The target is a response regulator receiver from Saccharophagus degradans.

Target sequence: MSVDKRFVVLIVDDDADDVFLARAAAQQAGIPVELISVENGDELYGFLNQKGRYAGVRRPDLILLDLNMPVIDGRQVLQELKQPDGEFRSIPIVVHTTSGSPDDVKFCYEAGANSYLVKSADFNQLKSAMDNLLKYWFVTVYHP

Starting nanobody, numbered sequentially along its chain: EVQLVESGGGLVQAGGSLRLSCVASGIGYDLFSMAWYRQPPGNERDWVATIQGGSINYADSVKGRFTVSRDNAKNTLYLQMNSLEPEDTATYYCWDYSLEIWGQGTLVTVSS

Co-folded model of the target and the binder:
């Protein structure tokens, strides 16, 4: 895949270690992507609305969303992005979070999440999950 | 580790042209999501242009005068600045959105 056609994945996660691991896993995946990270919902909306240091960026091709963030809860973010008439509702959202709670899983799917991944402490599992996710969304299926 | 180094700044007369370069150092790095910013004397950094893959967006104040291009074989991002005006005087920086790093900047002074 040429550099000019690389997909953009936006990681929304306040934990720098989790972001670092996700980047490392994605670098080893078979599909090259550009990863950009934001630490909270305010930065996410800045990115999506092209404000501040995110002026001129285009929308991400996929959002990897953590639920547990300061200031704005990822659950609230998911609901807002997936509103029926929402400007950003067509962007695939994959929840990637430490919570394995059945209530969180049910809530996110009902709110419109495209999938739900529980963060793994095992890097090999993370790498495999990242490779599968990128291949599914960017090779196997038609991307919106 | 990756470093961004800008060059090509200098003193130019109004109406003139300059070409800035931003060279990325580091093995395996490429320039996919990058931007040019500028900081006028005594002011905050202002967005100039963004390149993201094949997509390029410009601030209204520079549209039609500035052109961004990229040469990945040389790991270099360019800013061609034409029809320069005194208000274009600033230190110009490149920025990488993915790595969240700035270059050290290159000063452009446009005299009347």
């Amino acid at each position: 895949m040429s550099v000019d056609k690389r997909f953009v994945v936006l990681i929304v996660d306040d934990d720098a270690d989790d972001v670092f691991l996700a980047r490392a896993a994605a670098q080893q995946a078979g599909i090259p992507v550009e990863l950009i990270s934001v630490e909270n919902g305010d930065e996410l909306y800045g990115f999506l609305n092209q404000k501040g240091r995110y002026a001129g960026v285009r929308r991400p091709d996929l959002i990897l969303l953590d639920l547990n963030m300061p200031v704005i809860d990822g659950r609230q973010v998911l609901q807002e992005l997936k509103q029926p008439d929402g400007e950003f509702r067509s962007i695939p959202i994959v929840v990637h979070t430490t919570s394995g709670s059945p209530d969180d899983v049910k809530f996110c799917y009902e709110a419109g999440a495209n999938s739900y991944l529980v963060k793994s402490a095992d890097f090999n599992q993370l790498k495999s999950a990242m490779d599968n996710l990128l291949k599914y969304w960017f090779v196997t299926v038609y991307h919106p | 580790e990756v470093q961004l180094v800008e060059s090509g700044g200098g003193l130019v007369q109004a109406g003139g042209s300059l070409r800035l370069s931003c060279v990325a150092s580091g093995i395996g790095y490429d320039l996919f999501s990058m931007a040019w910013y500028r900081q006028p004397p005594g002011n905050e950094r202002d967005w100039v242009a963004t390149i993201q893959g094949g997509s390029i967006n410009y601030a209204d104040s520079v549209k039609g005068r500035f052109t961004v291009s990229r040469d990945n074989a040389k790991n270099t991002l360019y800013l061609q600045m034409n029809s320069l005006e005194p208000e274009d005087t600033a230190t110009y920086y490149c920025w990488d959105y993915s790595l969240e790093i700035w270059g050290q900047g290159t000063l452009v002074t446009v005299s009347s």

Every structure and binding outcome here is computed, not measured.

## Step 1: Gly53

We begin with the binder's Gly53 to Trp, predicted to bind far worse than the starting design, our first incumbent. This CDR2 glycine only grazes the target's Asp4, and with tryptophan no reliable pose emerges. There may be no room for the rings.

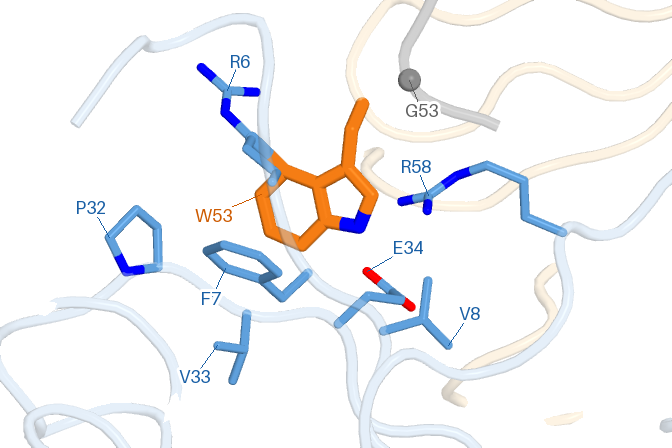
Gly53 to Trp near the target's Arg6, Glu34 and Arg58, with the old side chain gray, the new orange and the target blue. Here and below, any dashes link polar atoms that lie close in one sampled model; the discussion ignores those that don't recur across predictions.

## Step 2: Thr50 and Tyr97

The prediction is that Thr50 to Pro with Tyr97 to Gly greatly weakens binding. Both original residues hydrogen-bond to the backbone of the target's Ala55 and rest against its loop. The variant cannot be placed convincingly, and either replacement could be responsible.

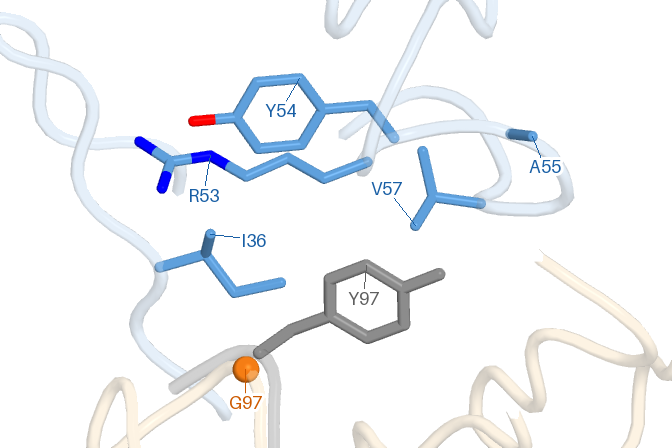
Tyr97 to Gly, laid onto the earlier pose beside the target's Ile36, Tyr54 and Val57.

## Step 3: Phe32 and Glu100

Applied to the incumbent, Phe32 to Tyr with Glu100 to Lys favors predicted binding. In CDR1, tyrosine keeps most of phenylalanine's packing and adds hydrogen bonds to the target's backbone at Asp4 and Arg6. In CDR3, glutamate hardly reaches the target's Ser37, whereas lysine bonds to its backbone and forms a salt bridge with the target's Glu43. We cannot divide the credit, and both replacements go forward.

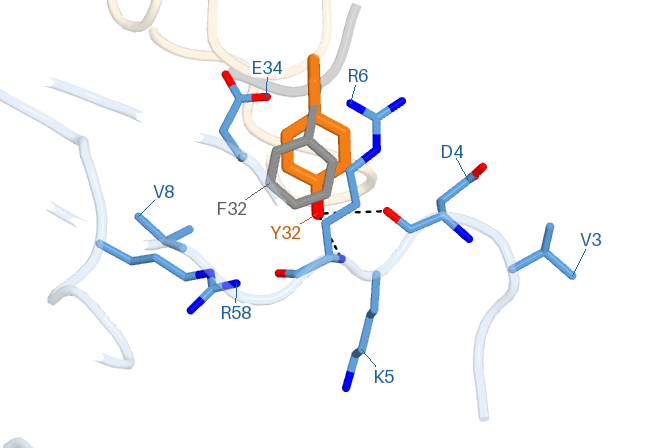
Phe32 to Tyr beside the target's Asp4, Arg6 and Glu34.

## Step 4: Tyr32

Now look at Tyr32 to Glu, which severely impairs modelled binding. No dependable pose remains. Glutamate removes the ring lying against the target's Asp4, Arg6 and Glu34, and the two acidic residues probably repel it.

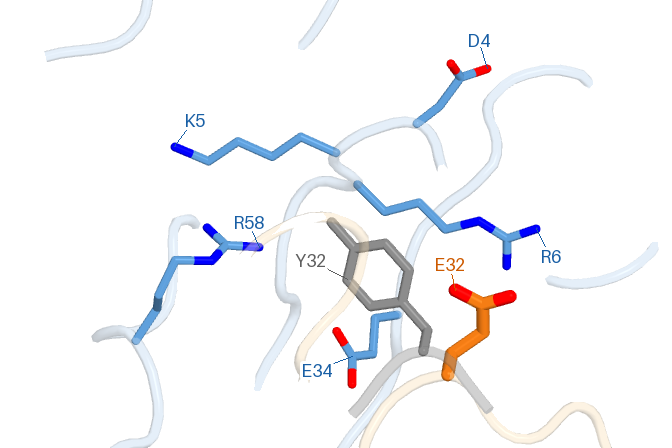
Tyr32 to Glu among the target's Asp4, Arg6 and Glu34.

## Step 5: Trp95 and Tyr97

With Trp95 to Ser and Tyr97 to Met, we get a worse predicted binder than the incumbent. Serine gives up tryptophan's packing and backbone hydrogen bond at the target's Arg53. Methionine still meets the target's Tyr54 and Val57, but loses Ile36 and the bond to Ala55. Either loss could matter.

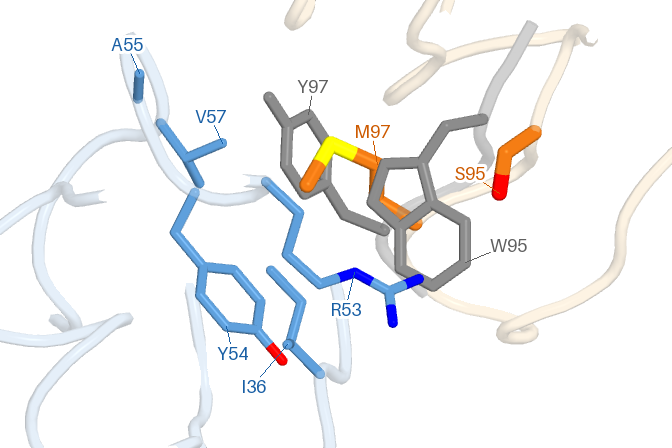
Trp95 to Ser and Tyr97 to Met near the target's Arg53, Tyr54 and Val57.

## Step 6: Ser33

Ser33 to Asn is expected to weaken binding sharply. Serine sits against the target's Glu34 and hydrogen-bonds to it, while asparagine yields no trustworthy complex. Perhaps its larger polar group fits poorly here.

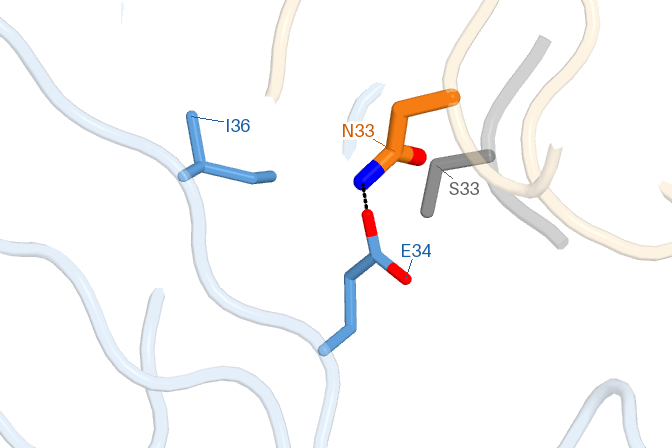
Ser33 to Asn beside the target's Glu34 and Ile36.

## Step 7: Ser55 and Lys100

Made together, Ser55 to Arg and Lys100 to Glu strongly disfavor computed binding. Arginine reaches the target's Arg58, where serine has no steady contact. Glutamate, however, forfeits the links to the target's Ser37 and Glu43, and the binder's Trp95 loses its hold too. The charge reversal is the likelier cause, though it is not tested alone.

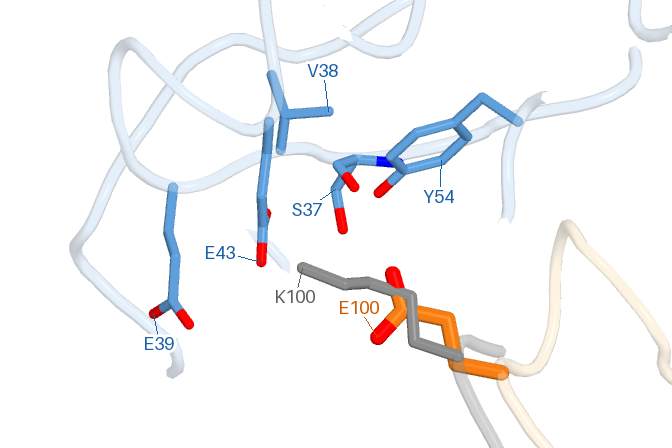
Lys100 to Glu near the target's Ser37 and Glu43.

## Step 8: Ser33 and Thr50

Consider Ser33 to Val with Thr50 to Val, which badly impairs predicted binding. The replacements remove hydroxyls that bond to the target's Glu34 and Ala55 backbone, respectively. With no credible pose, we cannot say which costs more.

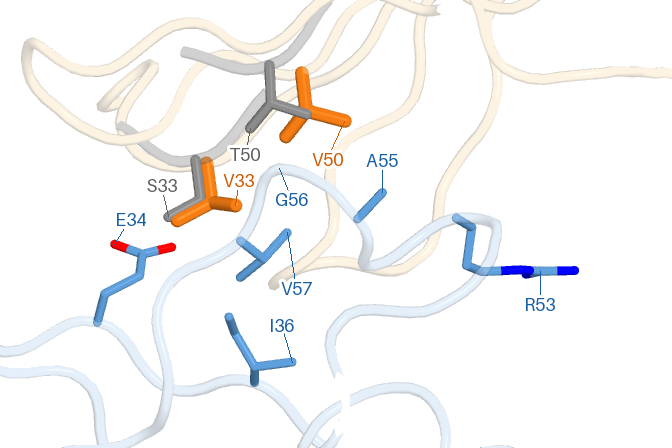
Ser33 to Val and Thr50 to Val near the target's Glu34, Ala55 and Val57.

## Step 9: Ser98

The Ser98 to Met variant is modelled as a far worse binder than the incumbent. Serine hydrogen-bonds to the target's Arg23 and Leu35 backbone. Methionine leaves the pose uncertain, plausibly because it adds bulk and lacks the hydroxyl.

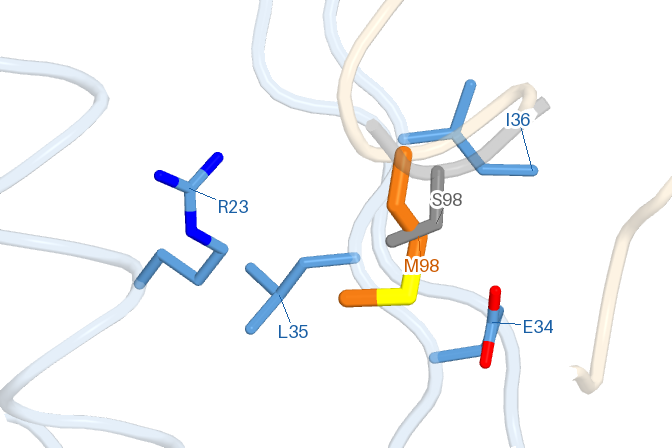
Ser98 to Met beside the target's Arg23 and Leu35.

## Step 10: Gln52 and Ser98

The expectation is that Gln52 to Ser with Ser98 to Met weakens binding. The pose shifts, and methionine settles against the target's Ile11, Val19, Arg23, Leu35 and Ile36. The short Ser52 loses glutamine's packing on the target's Val57 and its bond to the Arg58 backbone. The new hydrophobic contacts apparently do not repay the losses.

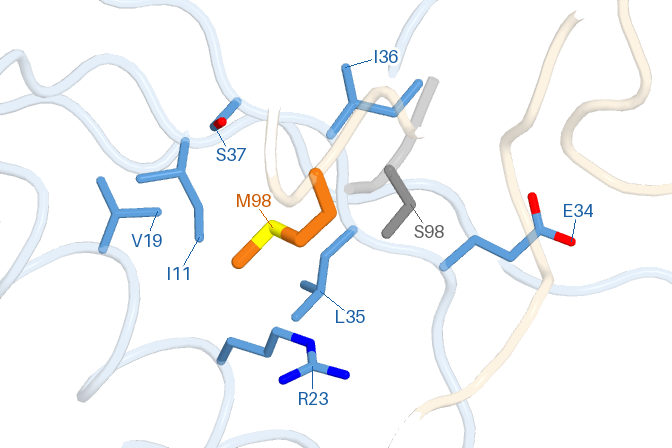
Ser98 to Met among the target's Ile11, Val19, Arg23 and Leu35.

## Step 11: Ser33

On the incumbent, Ser33 to Tyr heavily disfavors predicted binding. Serine's bond to the target's Glu34 gives way to an unresolved complex, suggesting that the ring is too large for this spot.

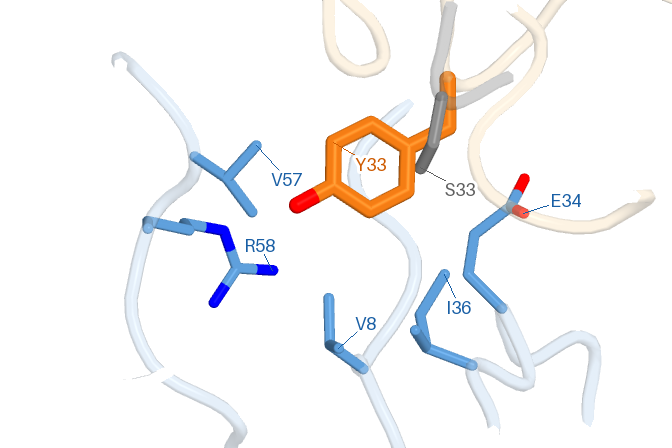
Ser33 to Tyr near the target's Glu34, Ile36 and Val57.

## Step 12: Tyr97

Take Tyr97 to Glu, which greatly impairs computed binding. Glutamate still touches the target's Ile36 and Tyr54, but loses Val57 and the bond to Ala55. Burying a charge in this hydrophobic patch is probably costly.

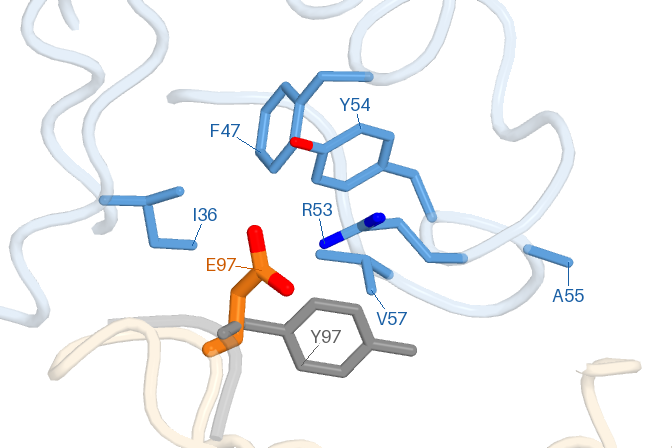
Tyr97 to Glu beside the target's Ile36, Tyr54 and Val57.

## Step 13: Gly54

The Gly54 to Lys variant is predicted to bind about as well as the incumbent. A glancing contact with the target's Asp4 becomes a salt bridge, but the binder's Trp95 loses a hydrogen bond and its Asp96 nears the target's like-charged Glu34. These effects may cancel, and glycine stays.

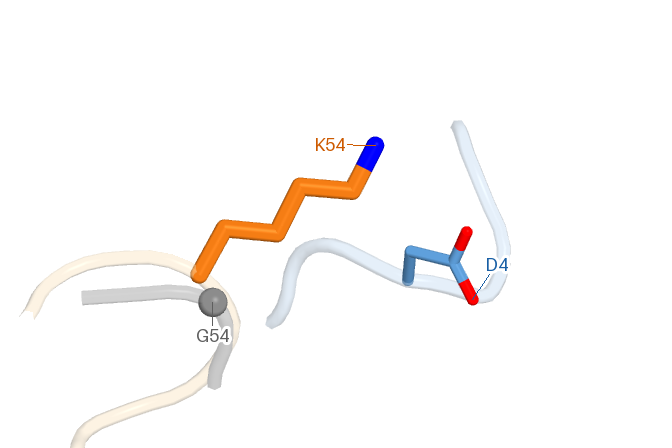
Gly54 to Lys beside the target's Asp4.

## Step 14: Tyr97

The prediction for Tyr97 to Val is stronger binding. Valine keeps the packing against the target's Ile36, Tyr54 and Val57 without tyrosine's bond to Ala55, and the binder's Gln52 gains a bond to the target's Glu34. A compact nonpolar fit seems to matter more than the hydroxyl. Val97 joins the incumbent.

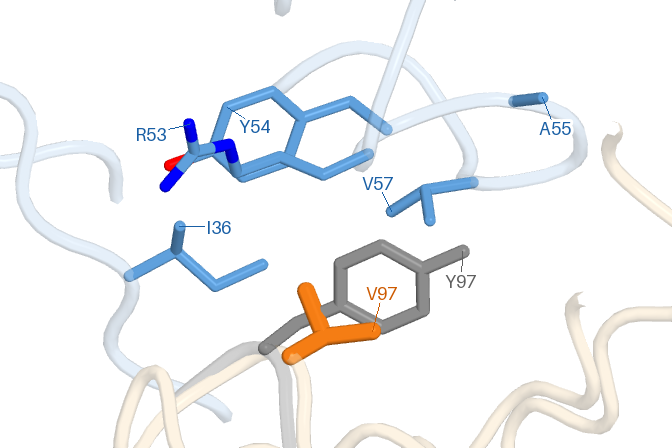
Tyr97 to Val beside the target's Ile36, Tyr54 and Val57.

## Step 15: Ser33

Applied to this incumbent, Ser33 to Ile favors modelled binding. Isoleucine trades the hydrogen bond to the target's Glu34 for packing against both Glu34 and Val57, and the binder's Thr50 now meets that valine too. A medium-sized hydrophobe may fit where asparagine and tyrosine do not, although those trials, like the paired valine, precede the binder's Val97. Ile33 is kept.

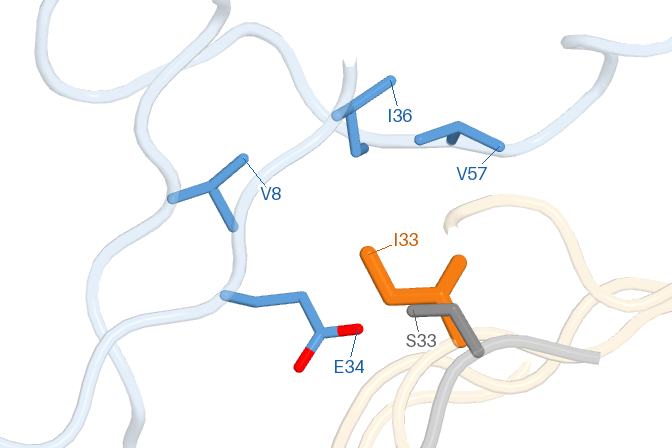
Ser33 to Ile beside the target's Glu34 and Val57.

## Step 16: Thr50

Turn to Thr50 to Asp, which drastically impairs predicted binding. Threonine bonds to the target's Ala55 backbone and nestles against Gly56 and Val57. Aspartate gives no settled pose, perhaps because this snug site cannot accommodate a charge.

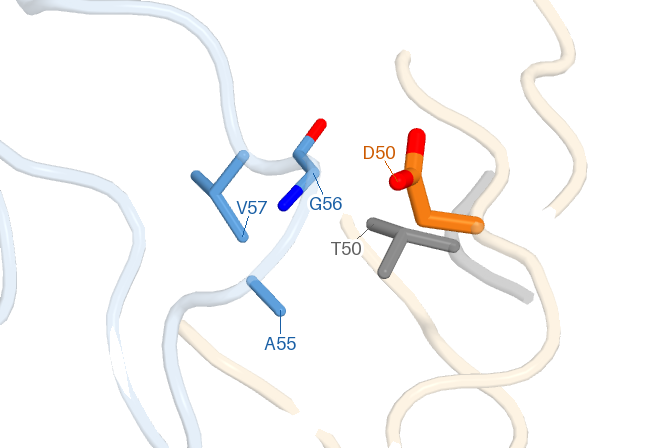
Thr50 to Asp near the target's Ala55, Gly56 and Val57.

## Step 17: Gln52 and Trp95

With Gln52 to Met and Trp95 to Gln, the nanobody is a far worse predicted binder. Methionine lies against the target's Val57 and Arg58 but drops the backbone hydrogen bond, while Gln95 scarcely reaches the target's Arg53, which tryptophan holds. The binder's framework residues Tyr37 and Trp47 also lose contacts, suggesting a looser grip on the whole loop.

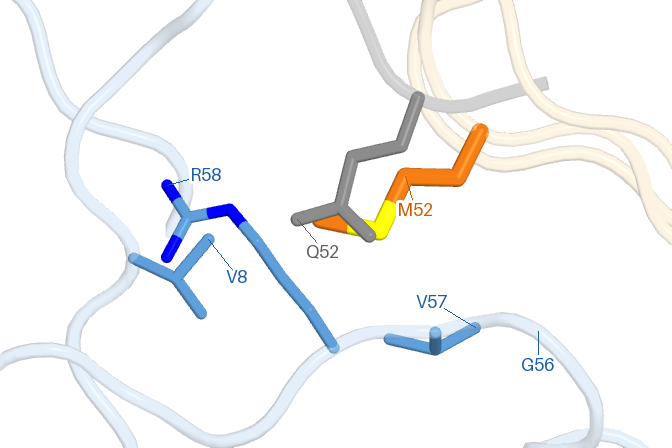
Gln52 to Met beside the target's Val57 and Arg58.

## Step 18: Val97 and Ser98

Val97 to Ser with Ser98 to Gln is expected to weaken binding greatly. In the incumbent, valine covers the target's Tyr54 and Val57, and serine bonds to its Arg23 and Glu34. The variant has no convincing pose, which could reflect lost packing, crowding by glutamine, or both.

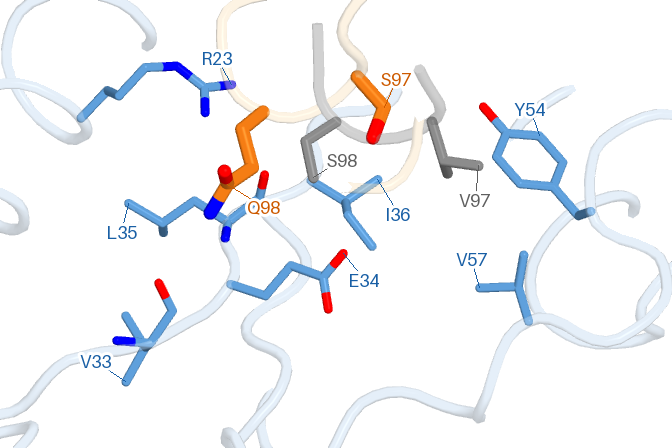
Val97 to Ser and Ser98 to Gln near the target's Arg23, Glu34, Tyr54 and Val57.

## What this target wants

The best design carries Phe32 to Tyr, Ser33 to Ile, Tyr97 to Val and Glu100 to Lys. It is predicted to bind far better than the start, with a confidently modelled interface.

Final sequence: EVQLVESGGGLVQAGGSLRLSCVASGIGYDLYIMAWYRQPPGNERDWVATIQGGSINYADSVKGRFTVSRDNAKNTLYLQMNSLEPEDTATYYCWDVSLKIWGQGTLVTVSS

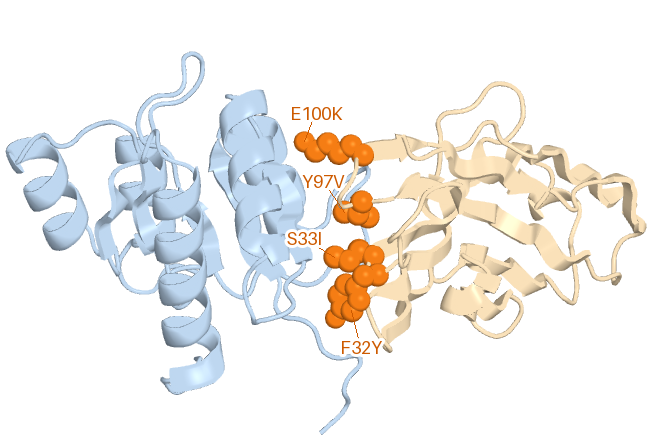
The final complex, with the target pale blue, the binder pale orange and the changed side chains as orange spheres.

The predictions favor a binder that grips the backbone of the target's loop from Gly52 to Arg58, here through hydrogen bonds and packing from Tyr37, Trp47, Thr50, Gln52 and Trp95. They also favor branched hydrophobic side chains at binder positions 33 and 97, both against the target's Val57. On the flanks, they prefer the pairing of tyrosine at 32, beside the target's Arg6, with lysine at 100, facing its Glu43. At binder position 98, small, polar serine fares best among the residues tried.

The predictions argue against acidic side chains at binder positions 32, 50, 97 and probably 100, and against large rings at 33 and 53. An added salt bridge or hydrophobic contact need not improve predicted binding when existing contacts are lost along the way.